Nanobody variants against an isochorismatase-like protein

Our target is an isochorismatase-like domain-containing protein from Bdelloidea: MSSKVDISTTTTLIVIDVQKGFRDEQYWGGHRCTPDLEQNITKLLTGFRKAHLPIIHVKHDSIIPTSPLRPSNAGNEIEDYAKPLATNNEPLLHKSVNSAFIGTDLEKRLREQGTSTLVIVGYTTNHCCETTARMANNLGFNVFFVRDATATFDRHFEGKTIKANEVHFNTLATLNEEFATIITSQEILEAITKL

Our starting binder is a nanobody, numbered sequentially along its chain: EVQLVESGGGLVQPGRSLTLSCAASGFTVSTNVMGWYRQAPGKQRELVAAISNYGTEYADSVKGRFTISRDNAKNSIYLQMNSLRPEDTALYYCAILGPHHSSSPRSGNAKYWGQGTQVTVSS

This is the structural model for those sequences.
């Protein structure tokens, strides 16, 4: 399948909340979607590093005392496959709310490095990834939302369980065209090789 | 079927103590965030305390006086209430809470509620 999108040299990969605490699927609601998440994030990191395109990592430092994502908990640690590469100037930002722009210098960094386009991956599709994507669009950035490199969990609402795949799909649908271009990791990787 | 059954409420004098219990069935206490909420007449339901494998949380108004605990073998949680004040008078609910990405308090964030147990603190 040929790429449907051209990716510019002003594109930055934003890796959101890829932390060990998301291994506790029961805590987050049950089943996780996106079974190839780890593989696809790894490929994207490798591709962006090889292409010398910027990568910014964001981690969630929960202030909720019962959360596995508190700084004092083992779950706060970034997954080994998604850790910043020390030799590649990959900043790590800390946030405590859903938007990666709030309480961080993310916008300042993106403007200073001339970024026009964001590629968003990580956890969760419908919270931090979605919130950040919507805010990025409102701030004037073009956004690619990577459907096979974002994930969420089952949700419980009014006595019903909404399956993770359904939560994920509905989030993609509400983002599409208005806030982001929905894309696969393969499409991004193919576009990068054309640079 | 998920059931949460509270007990241990009653009428007590200010400065006294009570222990509330919540027996759970149809789910596992040890793998969930469990909490105690309360609702005084004419007021909104508020979080009192919560517990998970990762820590505990207390409302500022009860910190230092109330202690949440759990007994995984009995699939139960408890609320030890010391130094009770008239302002602690309320209907107390056991609840299963959802996960949080934000610190916003959510009285409606509970997935399941018990029927409540009344605590009345008066002389």
């Amino acid at each position: 399948m040929s790429s449907k999108v051209d990716i510019s040299t002003t594109t930055t990969l934003i890796v959101i909340d890829v932390q060990k605490g998301f291994r506790d699927e029961q805590y987050w609601g049950g089943h996780r979607c996106t079974p190839d998440l780890e593989q696809n994030i790894t490929k994207l990191l490798t591709g962006f590093r090889k292409a010398h395109l910027p990568i910014i990592h964001v981690k969630h430092d929960s202030i909720i005392p019962t959360s596995p994502l508190r700084p004092s908990n083992a779950g706060n640690e970034i997954e080994d496959y998604a850790k910043p590469l020390a030799t590649n100037n990959e900043p790590l930002l800390h946030k405590s709310v859903n938007s990666a722009f709030i309480g961080t210098d993310l916008e300042k960094r993106l403007r200073e490095q001339g970024t026009s386009t964001l590629v968003i991956v990580g956890y969760t599709t419908n919270h931090c990834c979605e919130t950040t994507a919507r805010m990025a669009n409102n701030l004037g950035f073009n956004v690619f939302f990577v459907r096979d490199a974002t994930a969420t969990f089952d949700r419980h609402f009014e006595g019903k369980t909404i399956k993770a795949n359904e939560v994920h799909f509905n989030t993609l649908a509400t983002l599409n065209e208005e806030f982001a271009t929905i894309i696969t990791s393969q499409e991004i990787l193919e576009a990068i090789t054309k640079l | 079927e998920v059931q949460l059954v509270e007990s241990g409420g009653g009428l007590v004098q200010p400065g006294r103590s009570l222990t509330l219990s919540c027996a759970a069935s149809g789910f596992t206490v040890s793998t969930n965030v469990m909490g105690w909420y309360r609702q005084a007449p004419g007021k909104q339901r508020e979080l009192v305390a919560a517990i998970s494998n990762y820590g505990t949380e207390y409302a500022d108004s009860v910190k230092g006086r109330f202690t949440i605990s759990r007994d995984n073998a009995k699939n139960s949680i408890y609320l030890q209430m010391n130094s009770l004040r008239p302002e602690d008078t309320a209907l107390y609910y056991c609840a299963i809470l959802g996960p949080h990405h934000s610190s916003s308090p959510r009285s409606g964030n509970a997935k399941y509620w018990g029927q409540g147990t009344q605590v009345t603190v008066s002389s």

Every structure and every change in binding here is computed rather than measured.

We begin with two binder mutations, Gly55→Arg in CDR2 and Ser102→Pro in CDR3. Gly55 grazes the target's Pro65 and Thr66, and Ser102 its Ile64 and Asn98. Together, the mutations severely compromise predicted affinity, and no reliable binding pose emerges. Either could distort its loop, but this pairing cannot tell us which matters.

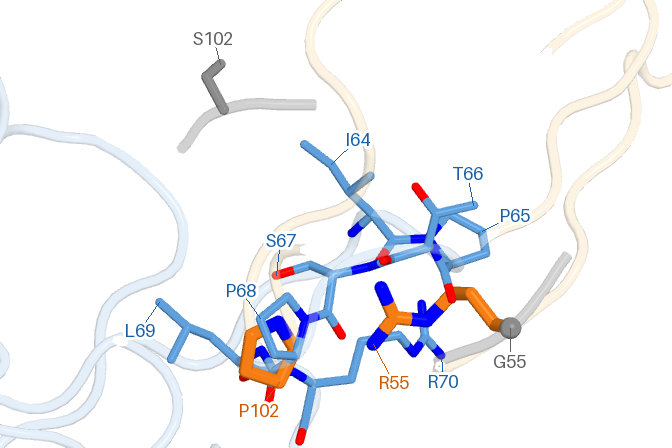
Gly55→Arg and Ser102→Pro are overlaid on the starting pose, with old side chains gray, new ones orange and target residues Ile64 through Arg70 blue. Only one of the repeated predictions is pictured each time, with dashes for its possible hydrogen bonds; the description keeps to bonds found in a majority of the models.

The starting design remains our reference, the best so far. Its Ser52, in CDR2, rests against target Thr66 and hydrogen-bonds to that residue's backbone. After Ser52→Thr, modelled binding is far worse, with no convincing pose. Threonine keeps the hydroxyl, so its extra methyl group probably finds no room.

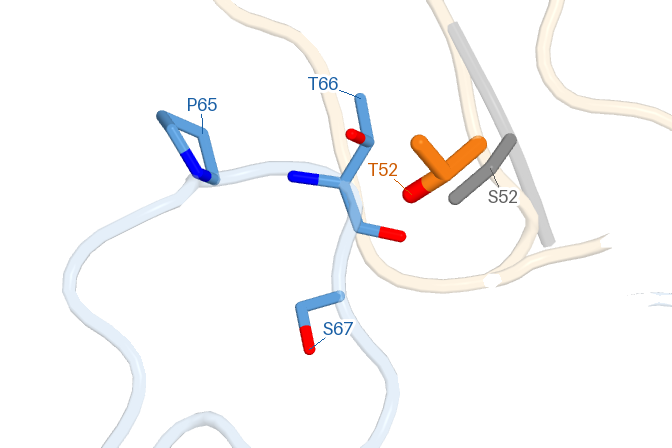
Ser52→Thr is overlaid on the reference pose beside target Pro65, Thr66 and Ser67.

Now consider His101→Phe in CDR3. The histidine lies against target Trp28 and His127, hydrogen-bonding to His127 and, through its own backbone, to His60. This mutation is likely an improvement, and it enters the reference. Phenylalanine gives up the His127 hydrogen bond but keeps the backbone one, and nestles among target Phe22, Trp28, His60, Thr124, His127 and Cys128. A nonpolar ring seems to suit this largely aromatic pocket.

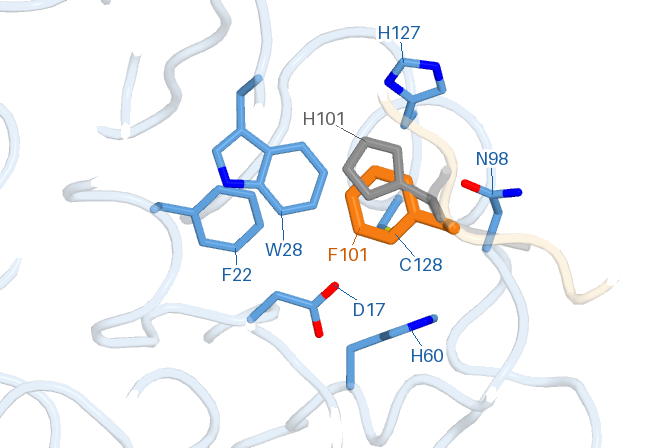
His101→Phe is shown among target Phe22, Trp28, His60, His127 and Cys128.

Ser52→Leu returns us to the serine that bonds to target Thr66. The predicted verdict is strongly destabilizing, and the binder cannot be placed with confidence. Leucine is larger and lacks the hydroxyl, so crowding is again a plausible cause.

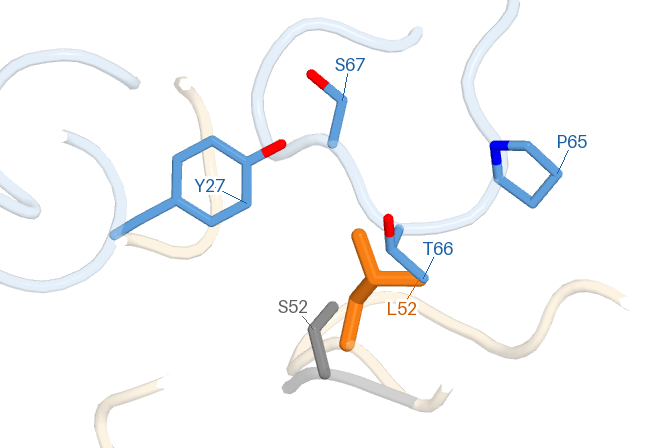
Ser52→Leu is overlaid on the reference pose near target Tyr27 and Thr66.

Ser103→Phe replaces a CDR3 residue that only brushes target Ile64. It lowers predicted affinity, so serine stays. The new ring contacts target Phe22, Trp28, His60, Asn98, His127 and Cys128, and its backbone bonds to His60. That is largely the site Phe101 holds in the reference, suggesting two rings competing for one pocket.

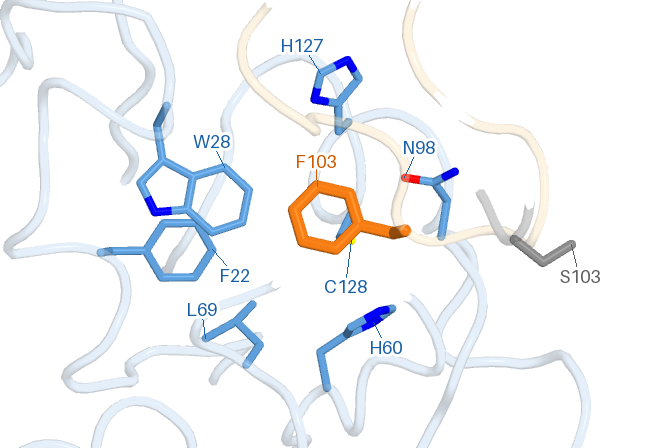
Ser103→Phe is shown near target Phe22, Trp28 and His60, with the reference overlaid on the new pose.

With Lys111→Asp, we reverse the charge of a CDR3 residue lying against target His156. Computed binding is better than the reference's, and we carry the mutation forward. Aspartate touches the same histidine, so the contacts alone do not explain the gain. Perhaps an acid better complements a histidine that can carry positive charge.

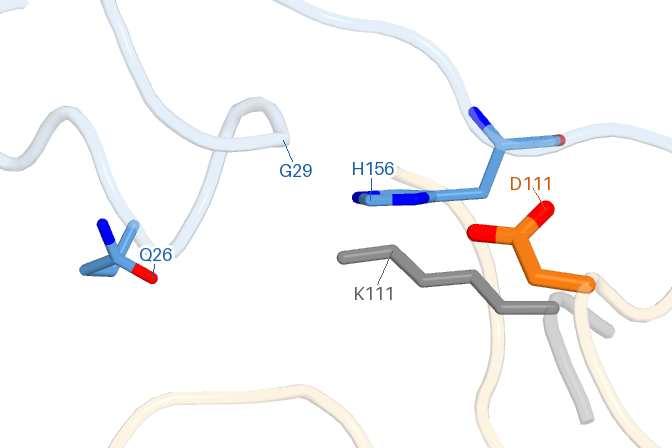
Lys111→Asp is shown with target Gln26, Gly29 and His156.

The next variant combines Asn32→Lys in CDR1 with Glu57→Leu in CDR2. Asn32 skims target Gln26, while Glu57 rests on target Pro65. The pair is likely a wash, and the reference stands. Lys32 lightly touches the target's Gln26, Gly29 and His156, and Leu57 still meets Pro65. Little changes at the interface, though opposing effects could also cancel.

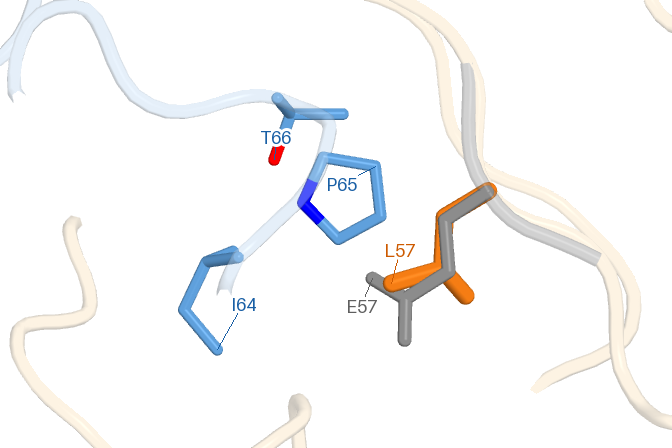
Glu57→Leu is shown beside target Ile64, Pro65 and Thr66.

Take Ala50→Arg in CDR2 together with Pro99→Gly in CDR3. Ala50 just reaches target Thr66, whereas Pro99 sits against target Tyr27 and Trp28. The prediction is a less stable complex, so we keep neither. Arg50 still only grazes Thr66, and Gly99 trades the aromatic packing for a backbone-to-backbone hydrogen bond with Tyr27. Elsewhere, binder Phe101 gains target Leu69, while binder Val33 loses Thr66. Losing proline's packing and rigidity may be the cost, although neither mutation is tested alone.

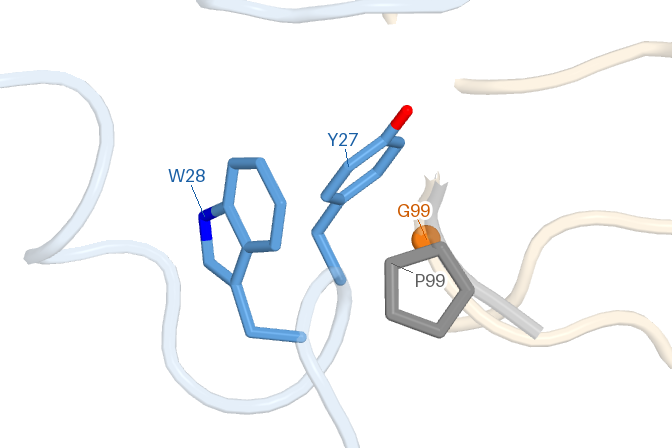
Pro99→Gly is shown with target Tyr27 and Trp28.

Gly55→Val changes only the glycine that skirts target Pro65 and Thr66. Predicted affinity falls sharply, and no dependable pose remains. Since glycine contributes so little contact, the loop probably needs its small size or its unusual backbone freedom. That could also account for the earlier variant carrying arginine here.

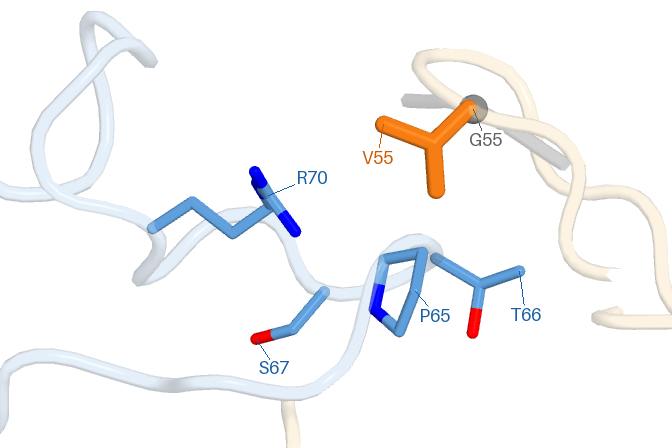
Gly55→Val is overlaid on the reference pose near target Pro65, Thr66, Ser67 and Arg70.

Two binder tyrosines change in Tyr54→Glu and Tyr112→His. Tyr54, in CDR2, hydrogen-bonds to the target's Asp24 and lies against its Tyr27, Ser67 and Pro68. Tyr112, in CDR3, contacts target His156 and Gly159. Expected binding is far worse than the reference's, with no trustworthy pose. Replacing an aromatic ring with an acid near Asp24 looks unfavorable, but His112 may share the blame.

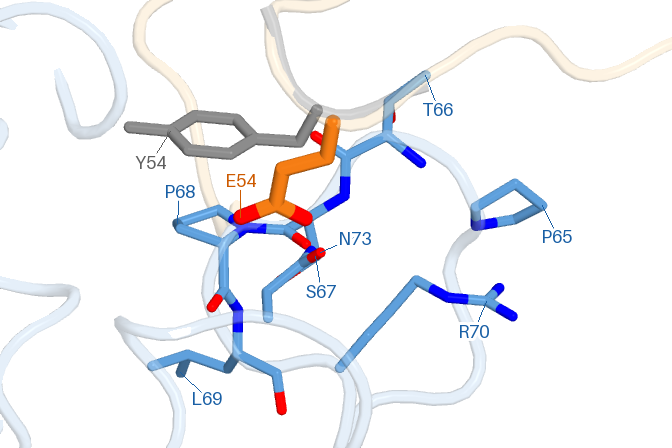
Tyr54→Glu is overlaid on the reference pose near target Ser67, Pro68 and Asn73.

Thr56→Val alters a CDR2 residue in glancing contact with target Pro65 and Thr66. It probably makes little difference, and we retain threonine. Valine has a similar shape and makes the same light contacts, which suggests that the hydroxyl contributes little.

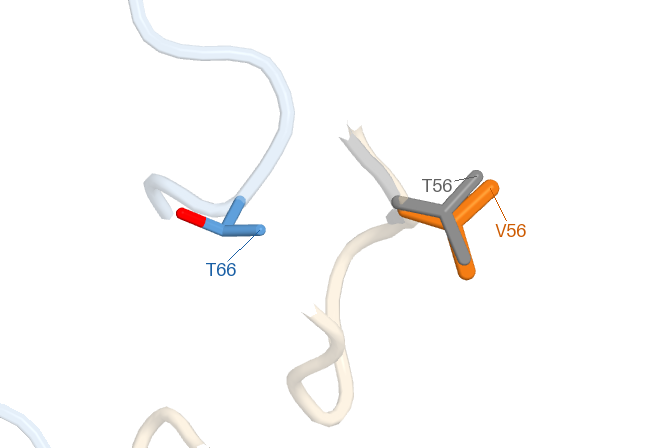
Thr56→Val is shown beside target Thr66.

Next come Phe101→Asn and Ser103→Asn, replacing the ring in the target's aromatic pocket and the serine near its Ile64. The computed verdict is strongly destabilizing. Asn101 holds no steady contact, Asn103 only brushes Ile64, and the pose shifts. Binder Tyr54 and His100 gain hydrogen bonds to target Asn73 and His156, respectively. Binder Pro99 exchanges target Tyr27 for Gly29, and Val33 loses target Thr66. Emptying the pocket is the likeliest cause, though both mutations could contribute.

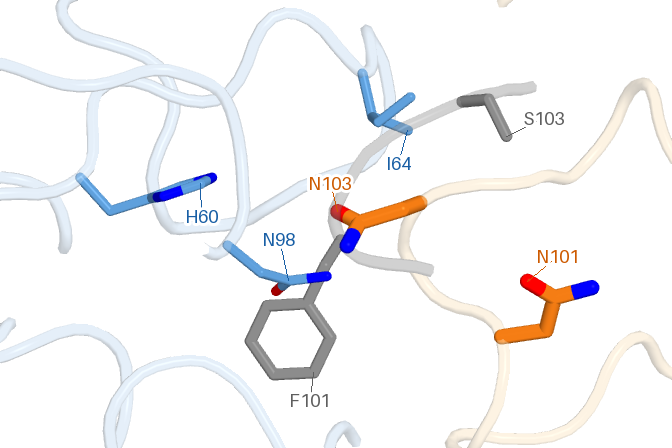
Phe101→Asn and Ser103→Asn are shown near target His60, Ile64 and Asn98, with the reference overlaid on the new pose.

Gly55→Glu comes paired with Ser104→Thr in CDR3. The glycine lightly touches target Pro65 and Thr66, and the serine target Ile64. Modelled affinity is badly compromised, leaving no credible pose. This fits a need for glycine at position 55, while the effect of Thr104 remains unknown.

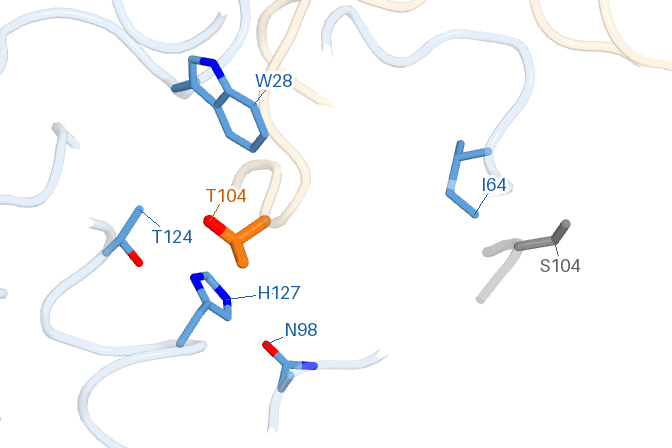
Ser104→Thr is overlaid on the reference pose near target Trp28, Ile64 and Asn98.

Glu57→Trp enlarges the binder residue resting on target Pro65. Predicted binding is worse than the reference's, so glutamate stays. Tryptophan also meets Pro65, and the contacts offer no clear explanation. Its bulk may simply be awkward here.

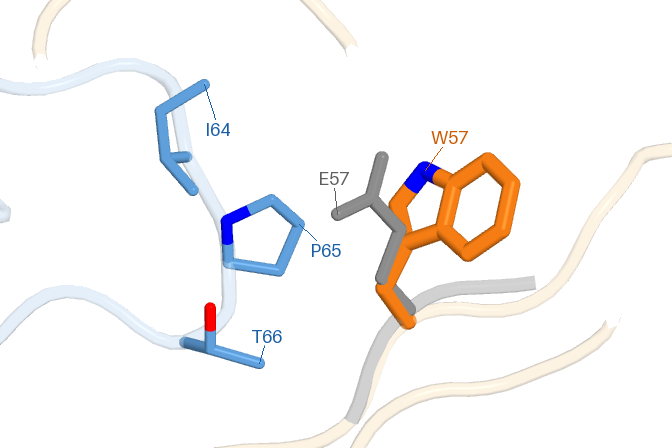
Glu57→Trp is shown beside target Ile64, Pro65 and Thr66.

Now we pair Asn32→Arg with Asp111→Glu, where the asparagine skims target Gln26 and the aspartate lies against target His156. This variant is likely an improvement, and it becomes the reference. Arg32 lightly touches both Gln26 and His156, while Glu111 stays against His156. The longer side chains may fit around that histidine better, but we cannot credit either alone.

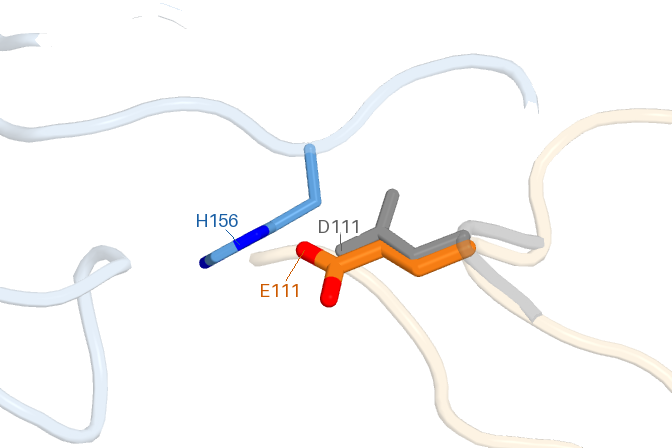
Asp111→Glu is shown with target His156.

The best design overall carries Asn32→Arg, His101→Phe and Lys111→Glu, and is predicted to bind far better than the start, with a confidently modelled interface: EVQLVESGGGLVQPGRSLTLSCAASGFTVSTRVMGWYRQAPGKQRELVAAISNYGTEYADSVKGRFTISRDNAKNSIYLQMNSLRPEDTALYYCAILGPHFSSSPRSGNAEYWGQGTQVTVSS

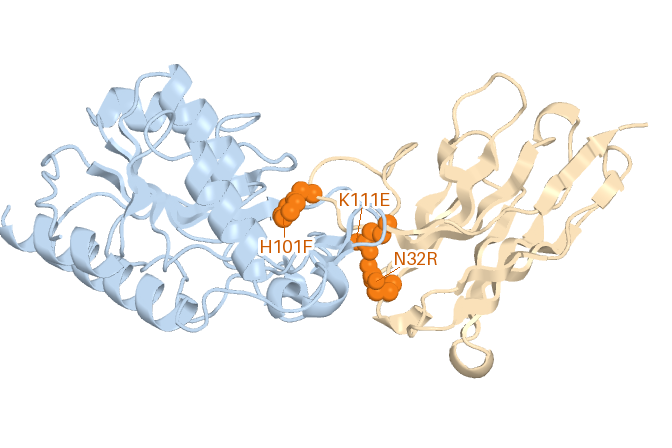
The whole final complex shows the target in pale blue and the binder in pale orange, with side chains that differ from the start as orange spheres.

So what does this target want from a binder? The predictions favor phenylalanine at binder position 101, filling the pocket around target Phe22, Trp28 and His127. They favor an acidic residue at 111 against target His156, with glutamate doing best in the company of Arg32. In CDR2, they favor small residues, with Ser52 bonding to the backbone of target Thr66 and glycine at 55. They also support keeping Tyr54 by target Asp24 and Pro68, and Pro99 against target Tyr27 and Trp28, although that evidence comes from paired mutations.

Position 56 appears to tolerate valine. What the predictions discourage is added bulk at 52 or 55, tryptophan at 57, a second phenylalanine at 103 and, probably, a small polar side chain at 101.